Nanobody variants against a Streptomycetaceae restriction endonuclease

The target was a restriction endonuclease from Streptomycetaceae, or possibly one domain of it: MIGAHKVQRDPEDLLGTQSSRDRGPYEALVSAVLAWKSSHLDDCDHEQIALQMTAHARDLACDVHHHALLLPDHDGRRALAEVVLGDAERILAEPVEATAACVQDRARLIRALYARLDRLTAAFAPPA

The starting nanobody, numbered sequentially along its chain, was: QVQLQESGGGLVQAGGSLRLSCAASGSISGIIFIGWYRQAPGKEREFVAGIARDGKTYYADSVKGRFTISRDNAKNTVYLQMNSLKPEDTAVYYCAVATLEGWFSSGDFDSDYSYWGQGTQVTVSS

Structure prediction before any mutation:
């Protein structure tokens, strides 16, 4: 189990949901954020949303990493996952900006991480 | 758009060597990983080797120690040096590119790679 190096002590309280049920609300938030043509939120709201999305992206990246490690060492999906996760960690280490662009960048990252997780978990699914 | 051109395939006897090239052109600034895949008739496409933009290299166990991947950034070209070739290395070899744009877009998520070459045949005779 990857350790609890999260920034926040109790991440469930931010969303009021368990981590296994967080996907629906986050996908809805991602879709709404990416549909923005212009944001009318103030800087404080942008910063808060970006911080919440950053925390979720870190959790999701850990899940992707865990599933990638279940692949054989020689699997190209494992190599690509390691590269992508390195870029994700670099992006998430940058200070959060109180801008719509920062929020949208985090939303795109979360969507990409969900897609990677789905591809990895499908690799271990029993035959349909 | 990224265009990929593989070259260097051919017929070689077992124990011989070949060097494959994958030249990338177009909008190449977002490339994060270039991989070589191969597909023999009736088999699934399998990973051979790859190189990340930071220079880290990756190899399938079946080719480790025999194949070497390298990159010439001035030419935007990745090379696969294949030594000690075996009949089981016979396949069509494909170059594939993953990009940051594909990573962040809502495009086709059924593939980790945004662009694929058309392939080059390698045939190793016994």
């Amino acid at each position: 189990m990857i350790g609890a190096h999260k920034v926040q002590r109790d991440p469930e309280d931010l969303l009021g949901t368990q981590s296994s049920r967080d996907r629906g609300p986050y996908e809805a938030l991602v879709s709404a954020v990416l549909a923005w043509k212009s944001s009318h939120l103030d800087d404080c709201d942008h910063e808060q949303i970006a911080l919440q999305m950053t925390a979720h992206a870190r959790d999701l990246a850990c899940d992707v990493h865990h599933h990638a490690l279940l692949l054989p060492d020689h699997d190209g999906r494992r190599a690509l996952a390691e590269v992508v996760l390195g870029d994700a960690e670099r992006i998430l280490a940058e200070p959060v900006e109180a801008t719509a662009a920062c929020v949208q960048d985090r939303a795109r990252l979360i969507r990409a991480l969900y897609a990677r997780l789905d591809r990895l978990t499908a690799a271990f699914a029993p035959p349909a | 758009q990224v265009q990929l051109q593989e070259s260097g395939g051919g017929l070689v006897q077992a124990g011989g060597s070949l060097r494959l090239s994958c030249a990338a052109s177009g909008s190449i600034s977002g490339i994060i990983f270039i991989g070589w895949y191969r597909q023999a008739p009736g088999k699934e496409r399998e990973f051979v080797a790859g190189i990340a933009r930071d220079g880290k290299t990756y190899y399938a166990d079946s080719v480790k120690g025999r194949f070497t991947i390298s990159r010439d950034n001035a030419k935007n070209t990745v090379y696969l040096q294949m030594n000690s070739l075996k009949p089981e290395d016979t396949a069509v070899y494909y170059c594939a590119v993953a990009t940051l744009e594909g990573w962040f877009s809502s495009g086709d998520f059924d593939s980790d790679y945004s662009y694929w070459g058309q392939g080059t045949q390698v045939t190793v005779s016994s």

All structures and binding effects described here are model predictions and should not be taken as experimental results.

The first variant carried D112T in CDR3. The aspartate lay against the target's L80 and formed salt bridges with its R116 and R119. Predicted affinity fell, and the variant could not be placed reliably on the target. Threonine has no charge to offer the two arginines, which probably explains the loss. The starting sequence remained the working design.

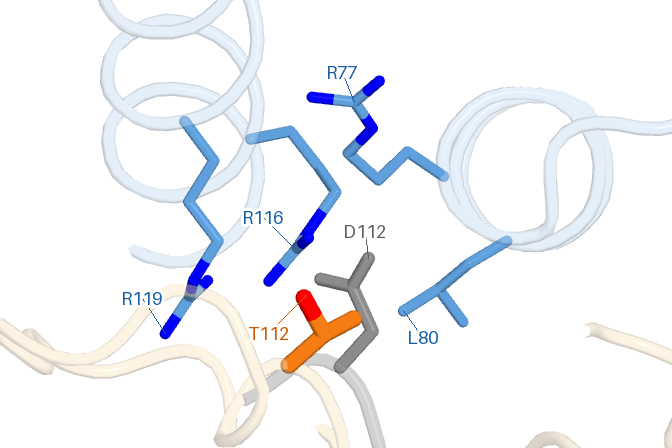
D112T beside R77, L80, R116 and R119, with the old side chain in gray, the new one in orange and target residues in blue. Throughout, dashed lines are the polar contacts of just the one model drawn; a bond that most other predictions lack is treated as absent in the text.

S105G changed a CDR3 serine that had no consistent contact with the target. The swap was predicted to be neutral and was not kept. Glycine only grazed the target's R111, so in this pose there seemed to be little at stake.

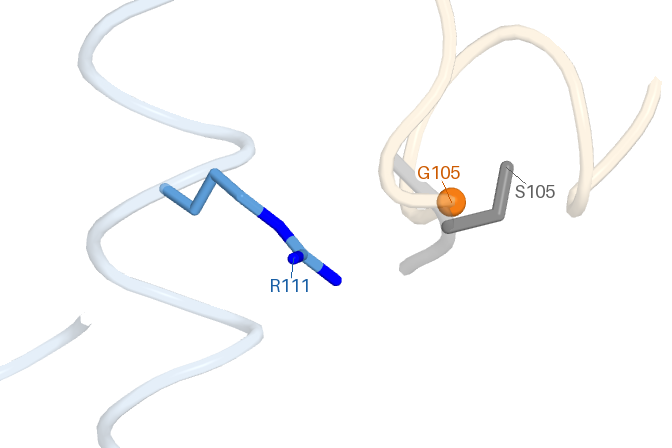
S105G with the target's R111.

D112L put leucine in place of the aspartate that touched the target's L80 and paired with R116 and R119. Predicted affinity dropped, leaving no trustworthy binding mode, and the swap was discarded. Leucine might have suited L80, but a hydrophobic side chain apparently could not make up for the salt bridges.

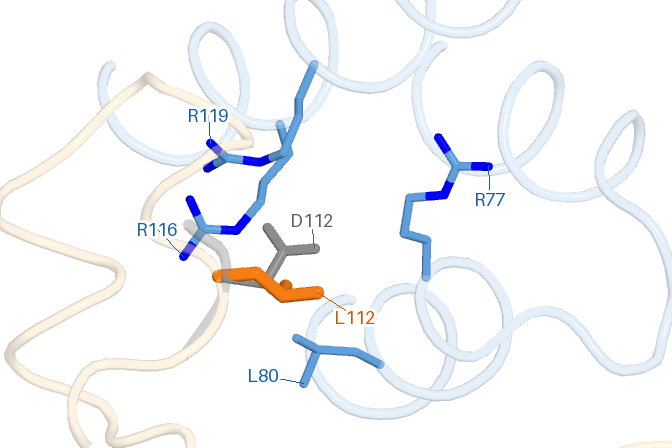
D112L laid onto the earlier design's pose, with the target's R77, L80, R116 and R119.

In CDR1, I32F enlarged an isoleucine that brushed the target's V83, V84 and D87. This was predicted to be deleterious and was set aside. The variant had no well-defined pose; perhaps a rigid ring needed more room than was available beside that helix.

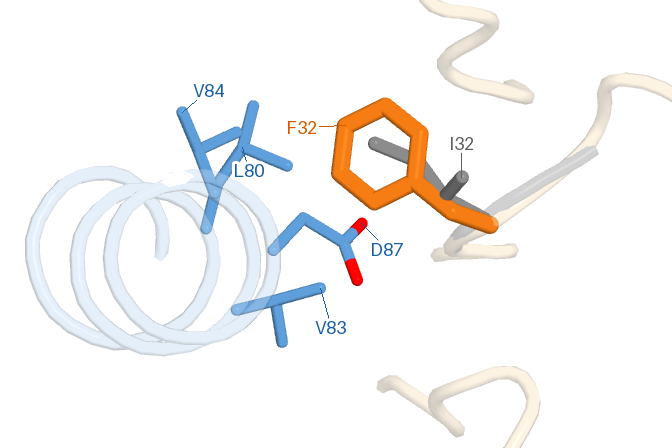
I32F laid onto the earlier design's pose, with the target's L80, V83, V84 and D87.

L100E introduced a charge in CDR3, where the leucine made only glancing contact with the target's D87. Predicted affinity rose, and this variant became the working design. The glutamate found no steady partner, but the nanobody shifted. Its framework Y37 met the target's G76, while F47 gained contact with A79 and a backbone-to-backbone hydrogen bond with H74. The binder's Y58 left A79, and its F109 and D110 lost backbone hydrogen bonds to R119. The benefit may have come from this reseating, though the contacts did not show why glutamate caused it.

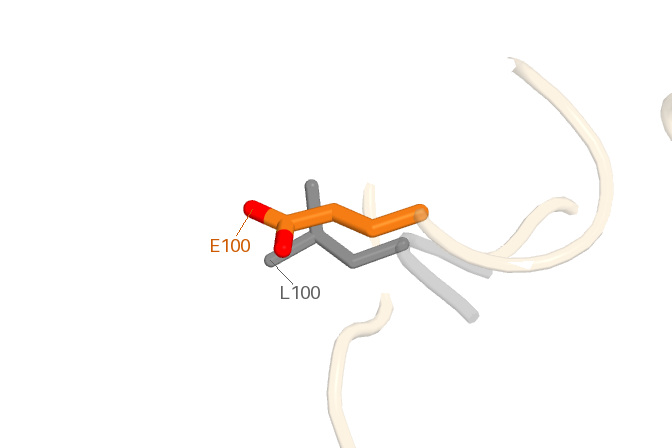
L100E, with the old binder laid onto the new pose and no target residue near enough to be drawn.

A52I added bulk to a CDR2 alanine that rested on the target's V83. Predicted affinity fell sharply, no convincing complex emerged, and the alanine stayed. With a methyl group already reaching V83, a branched side chain probably held the two surfaces apart.

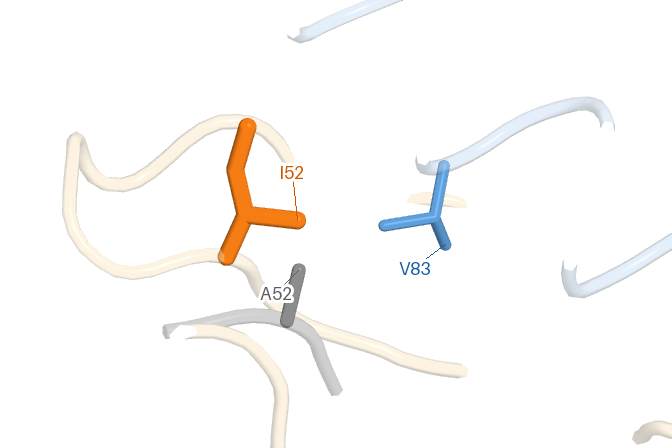
A52I with the target's V83.

S105A removed the hydroxyl from a serine whose backbone, in the shifted pose, hydrogen-bonded to the target's R119. The swap was predicted to be deleterious and was dropped. Alanine made no lasting contact, and the nanobody moved, separating its Y58 from the target's E82 and breaking the backbone hydrogen bond from its D61 to D73. Its D54 also left the like-charged D87. Alanine can make the same backbone bonds as serine, so the effect may have been on loop shape. Glycine had been tolerated here, but before this position engaged R119.

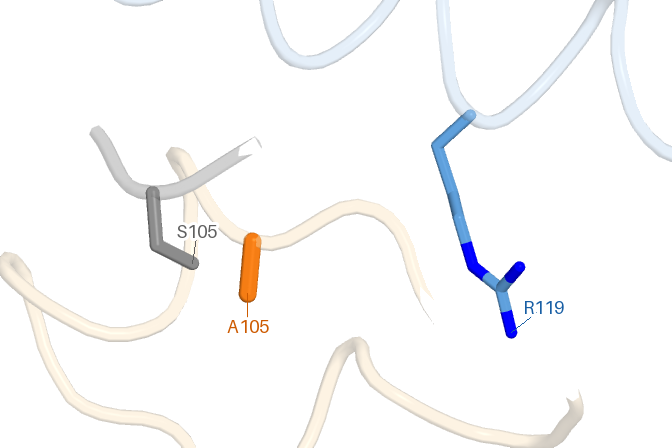
S105A with the target's R119.

D112N exchanged a carboxylate for an amide at the position that still touched the target's L80 and bridged R116 and R119. Predicted affinity fell steeply, with no dependable pose, and the swap was rejected. Asparagine keeps nearly the same size and shape, so together with threonine and leucine it pointed to the negative charge as the feature that mattered.

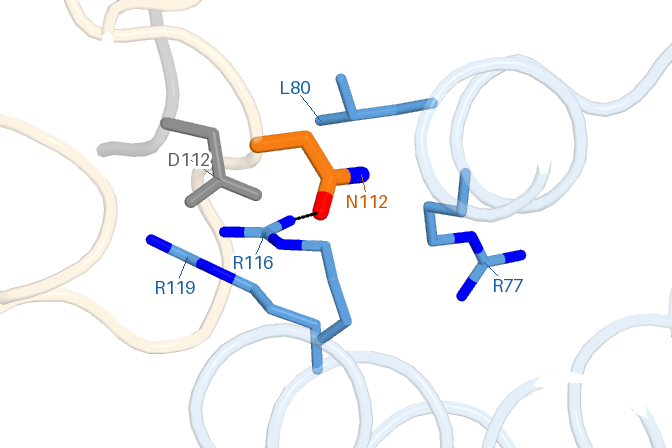
D112N with the target's R77, L80, R116 and R119.

Next door, Y113H replaced a CDR3 tyrosine that leaned on the target's L80. The change was predicted to be strongly deleterious, so tyrosine was retained. The variant's placement was uncertain. A smaller, more polar ring may have covered the leucine poorly or given the CDR3 loop less support.

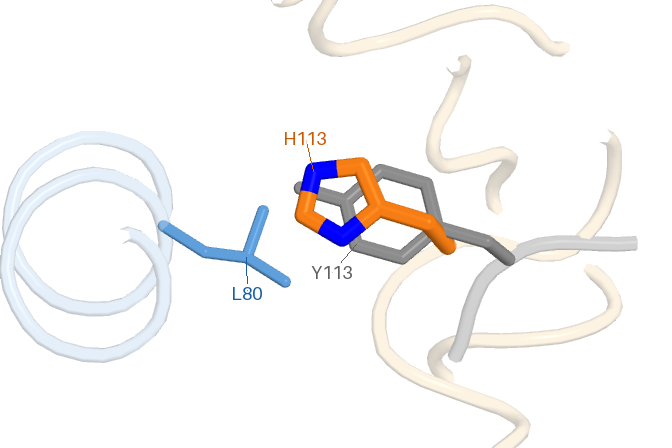
Y113H with the target's L80.

F33N altered the CDR1 phenylalanine that covered the target's L80 and V83. There was a large fall in predicted affinity, and the working design stood. No reliable pose was found, plausibly because a short polar amide is a poor match for two aliphatic side chains.

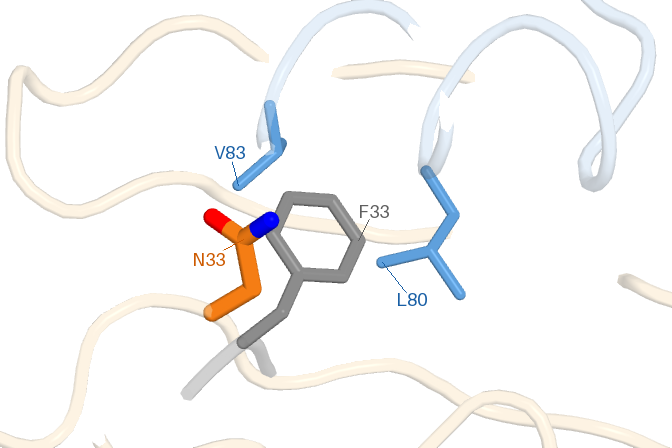
F33N with the target's L80 and V83.

F33Y added a hydroxyl to that same ring over the target's L80 and V83. It too was predicted to be strongly deleterious and was not adopted. Tyrosine kept both contacts and reached A79, but the pose shifted. The binder's Y58 regained A79, while Y37 lost G76, and F47 lost both A79 and its backbone bond to H74. The hydroxyl seemed hard to accommodate without undoing the framework contacts that had come with L100E.

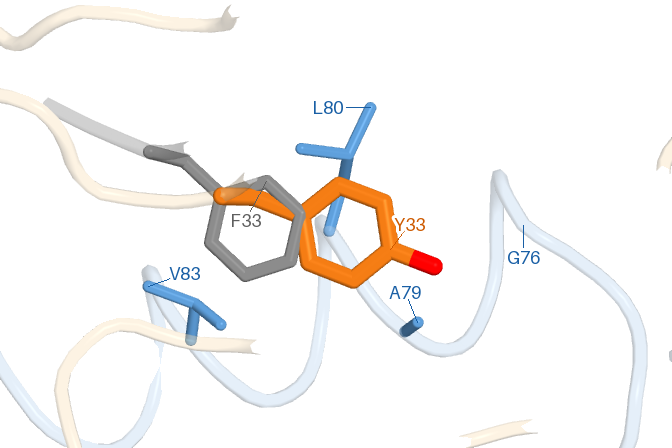
F33Y with the target's G76, A79, L80 and V83.

In CDR2, Y58R replaced a tyrosine lying against the target's E82 and V83. The swap was predicted to be beneficial and joined L100E in the working design. Arginine preserved both contacts and added a hydrogen bond to the backbone of E82. That bond may explain the gain, and a positive charge should suit this acidic neighbourhood, although no salt bridge appeared. Elsewhere, the binder's D54 moved away from the like-charged D87, W103 lost contact with L80, and D108 lost a backbone bond to R119.

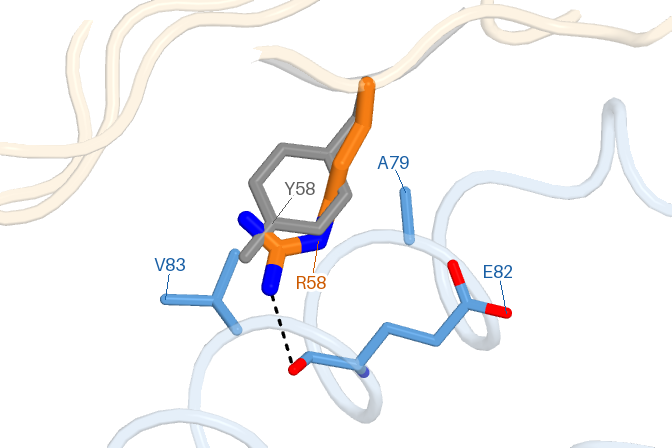
Y58R with the target's A79, E82 and V83.

F33Y was then made with R58 present, the phenylalanine still sitting on the target's L80 and V83. Predicted affinity again fell a long way, and the swap was left out. Tyrosine held those contacts, but the nanobody moved, costing it R58's bond to the E82 backbone, F47's backbone bond to H74 and E46's contact with H74. Its F47 picked up G76, and its R53 gained a salt bridge to D87 while approaching the like-charged R90, which evidently did not compensate. In both backgrounds, a polar tip at position 33 appeared to disturb contacts well beyond its own.

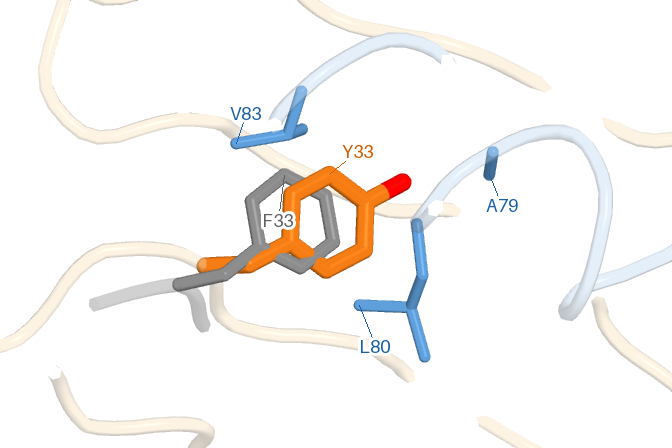
F33Y in the R58 background, with the target's A79, L80 and V83.

S111D placed an acid in CDR3, where the serine only skimmed the target's R119. Predicted affinity was essentially unchanged, and the serine was kept. The aspartate made no stable contact, and the binder's D54 drew close to the target's D87 again. Merely being near an arginine-rich surface did not seem enough to make an added negative charge useful.

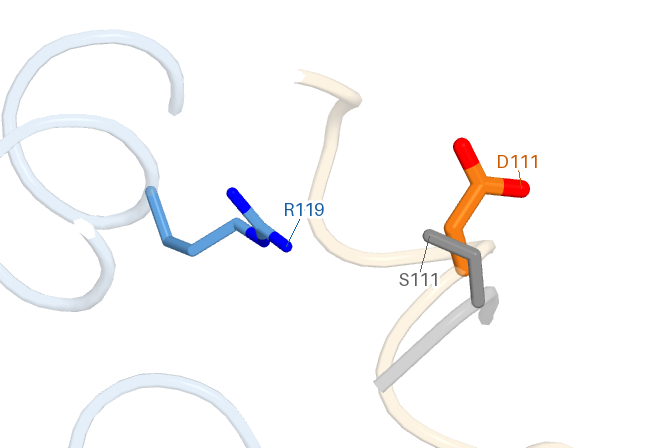
S111D with the target's R119.

W103Q replaced a CDR3 tryptophan that lay across the target's V83 and V84 and hydrogen-bonded to R116 through its backbone. Predicted affinity rose, and the swap entered the working design. Glutamine kept the backbone bond and gave up the valine contacts. The binder's F104 gained contact with A115, and its R53 paired with D87, again close to R90, while its D112 and Y113 came off L80. Removing the bulky indole may have let the loop settle better, though the contacts did not single out a cause.

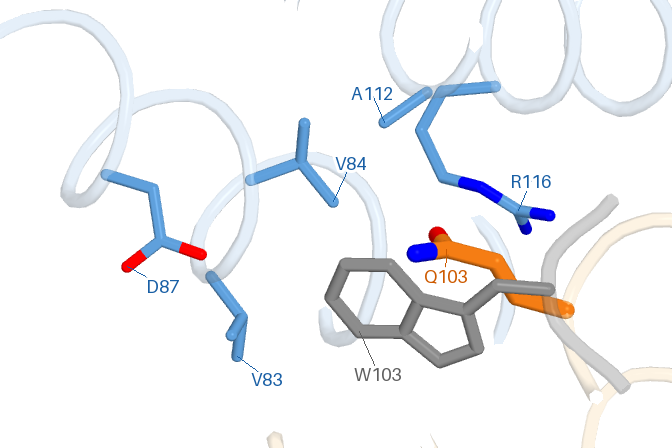
W103Q with the target's V83, V84, D87, A112 and R116.

The best design overall combined L100E, Y58R and W103Q. Its predicted affinity was far above that of the start, and its interface was modelled with confidence. In this complex the binder's E100 formed a salt bridge with the target's R108, which had not been seen when the swap was introduced.

Its sequence was: QVQLQESGGGLVQAGGSLRLSCAASGSISGIIFIGWYRQAPGKEREFVAGIARDGKTRYADSVKGRFTISRDNAKNTVYLQMNSLKPEDTAVYYCAVATEEGQFSSGDFDSDYSYWGQGTQVTVSS

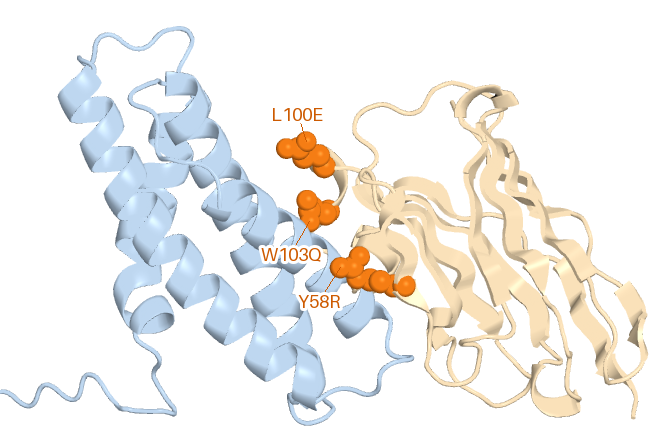
The whole final complex, with the target in pale blue, the binder in pale orange and the side chains that differ from the start as orange spheres.

Taken together, the predictions favored a binder that met the target's hydrophobic L80 and V83 with phenylalanine at position 33, kept a small residue at 52, and presented a carboxylate at 112 to R116 and R119. Around that core they favored arginine at 58, reaching the E82 backbone, glutamate at 100, facing R108, and glutamine over tryptophan at 103. Serine was preferred to alanine at 105, where it hydrogen-bonded to R119, and tyrosine to histidine at 113, even though that residue ended up off L80. The binder's F104 and F109 supplied further packing, and its framework Y37, E46, F47, A60 and D61 held the target's D73 to G76 stretch, although none of these was varied.

The changes to avoid, by these predictions, were removing the charge at 112, adding polarity at 33 and adding bulk at 32 or 52. An extra acid without a partner, as at 111, brought no predicted benefit, and even a small swap could be costly when it loosened the framework's hold on the target.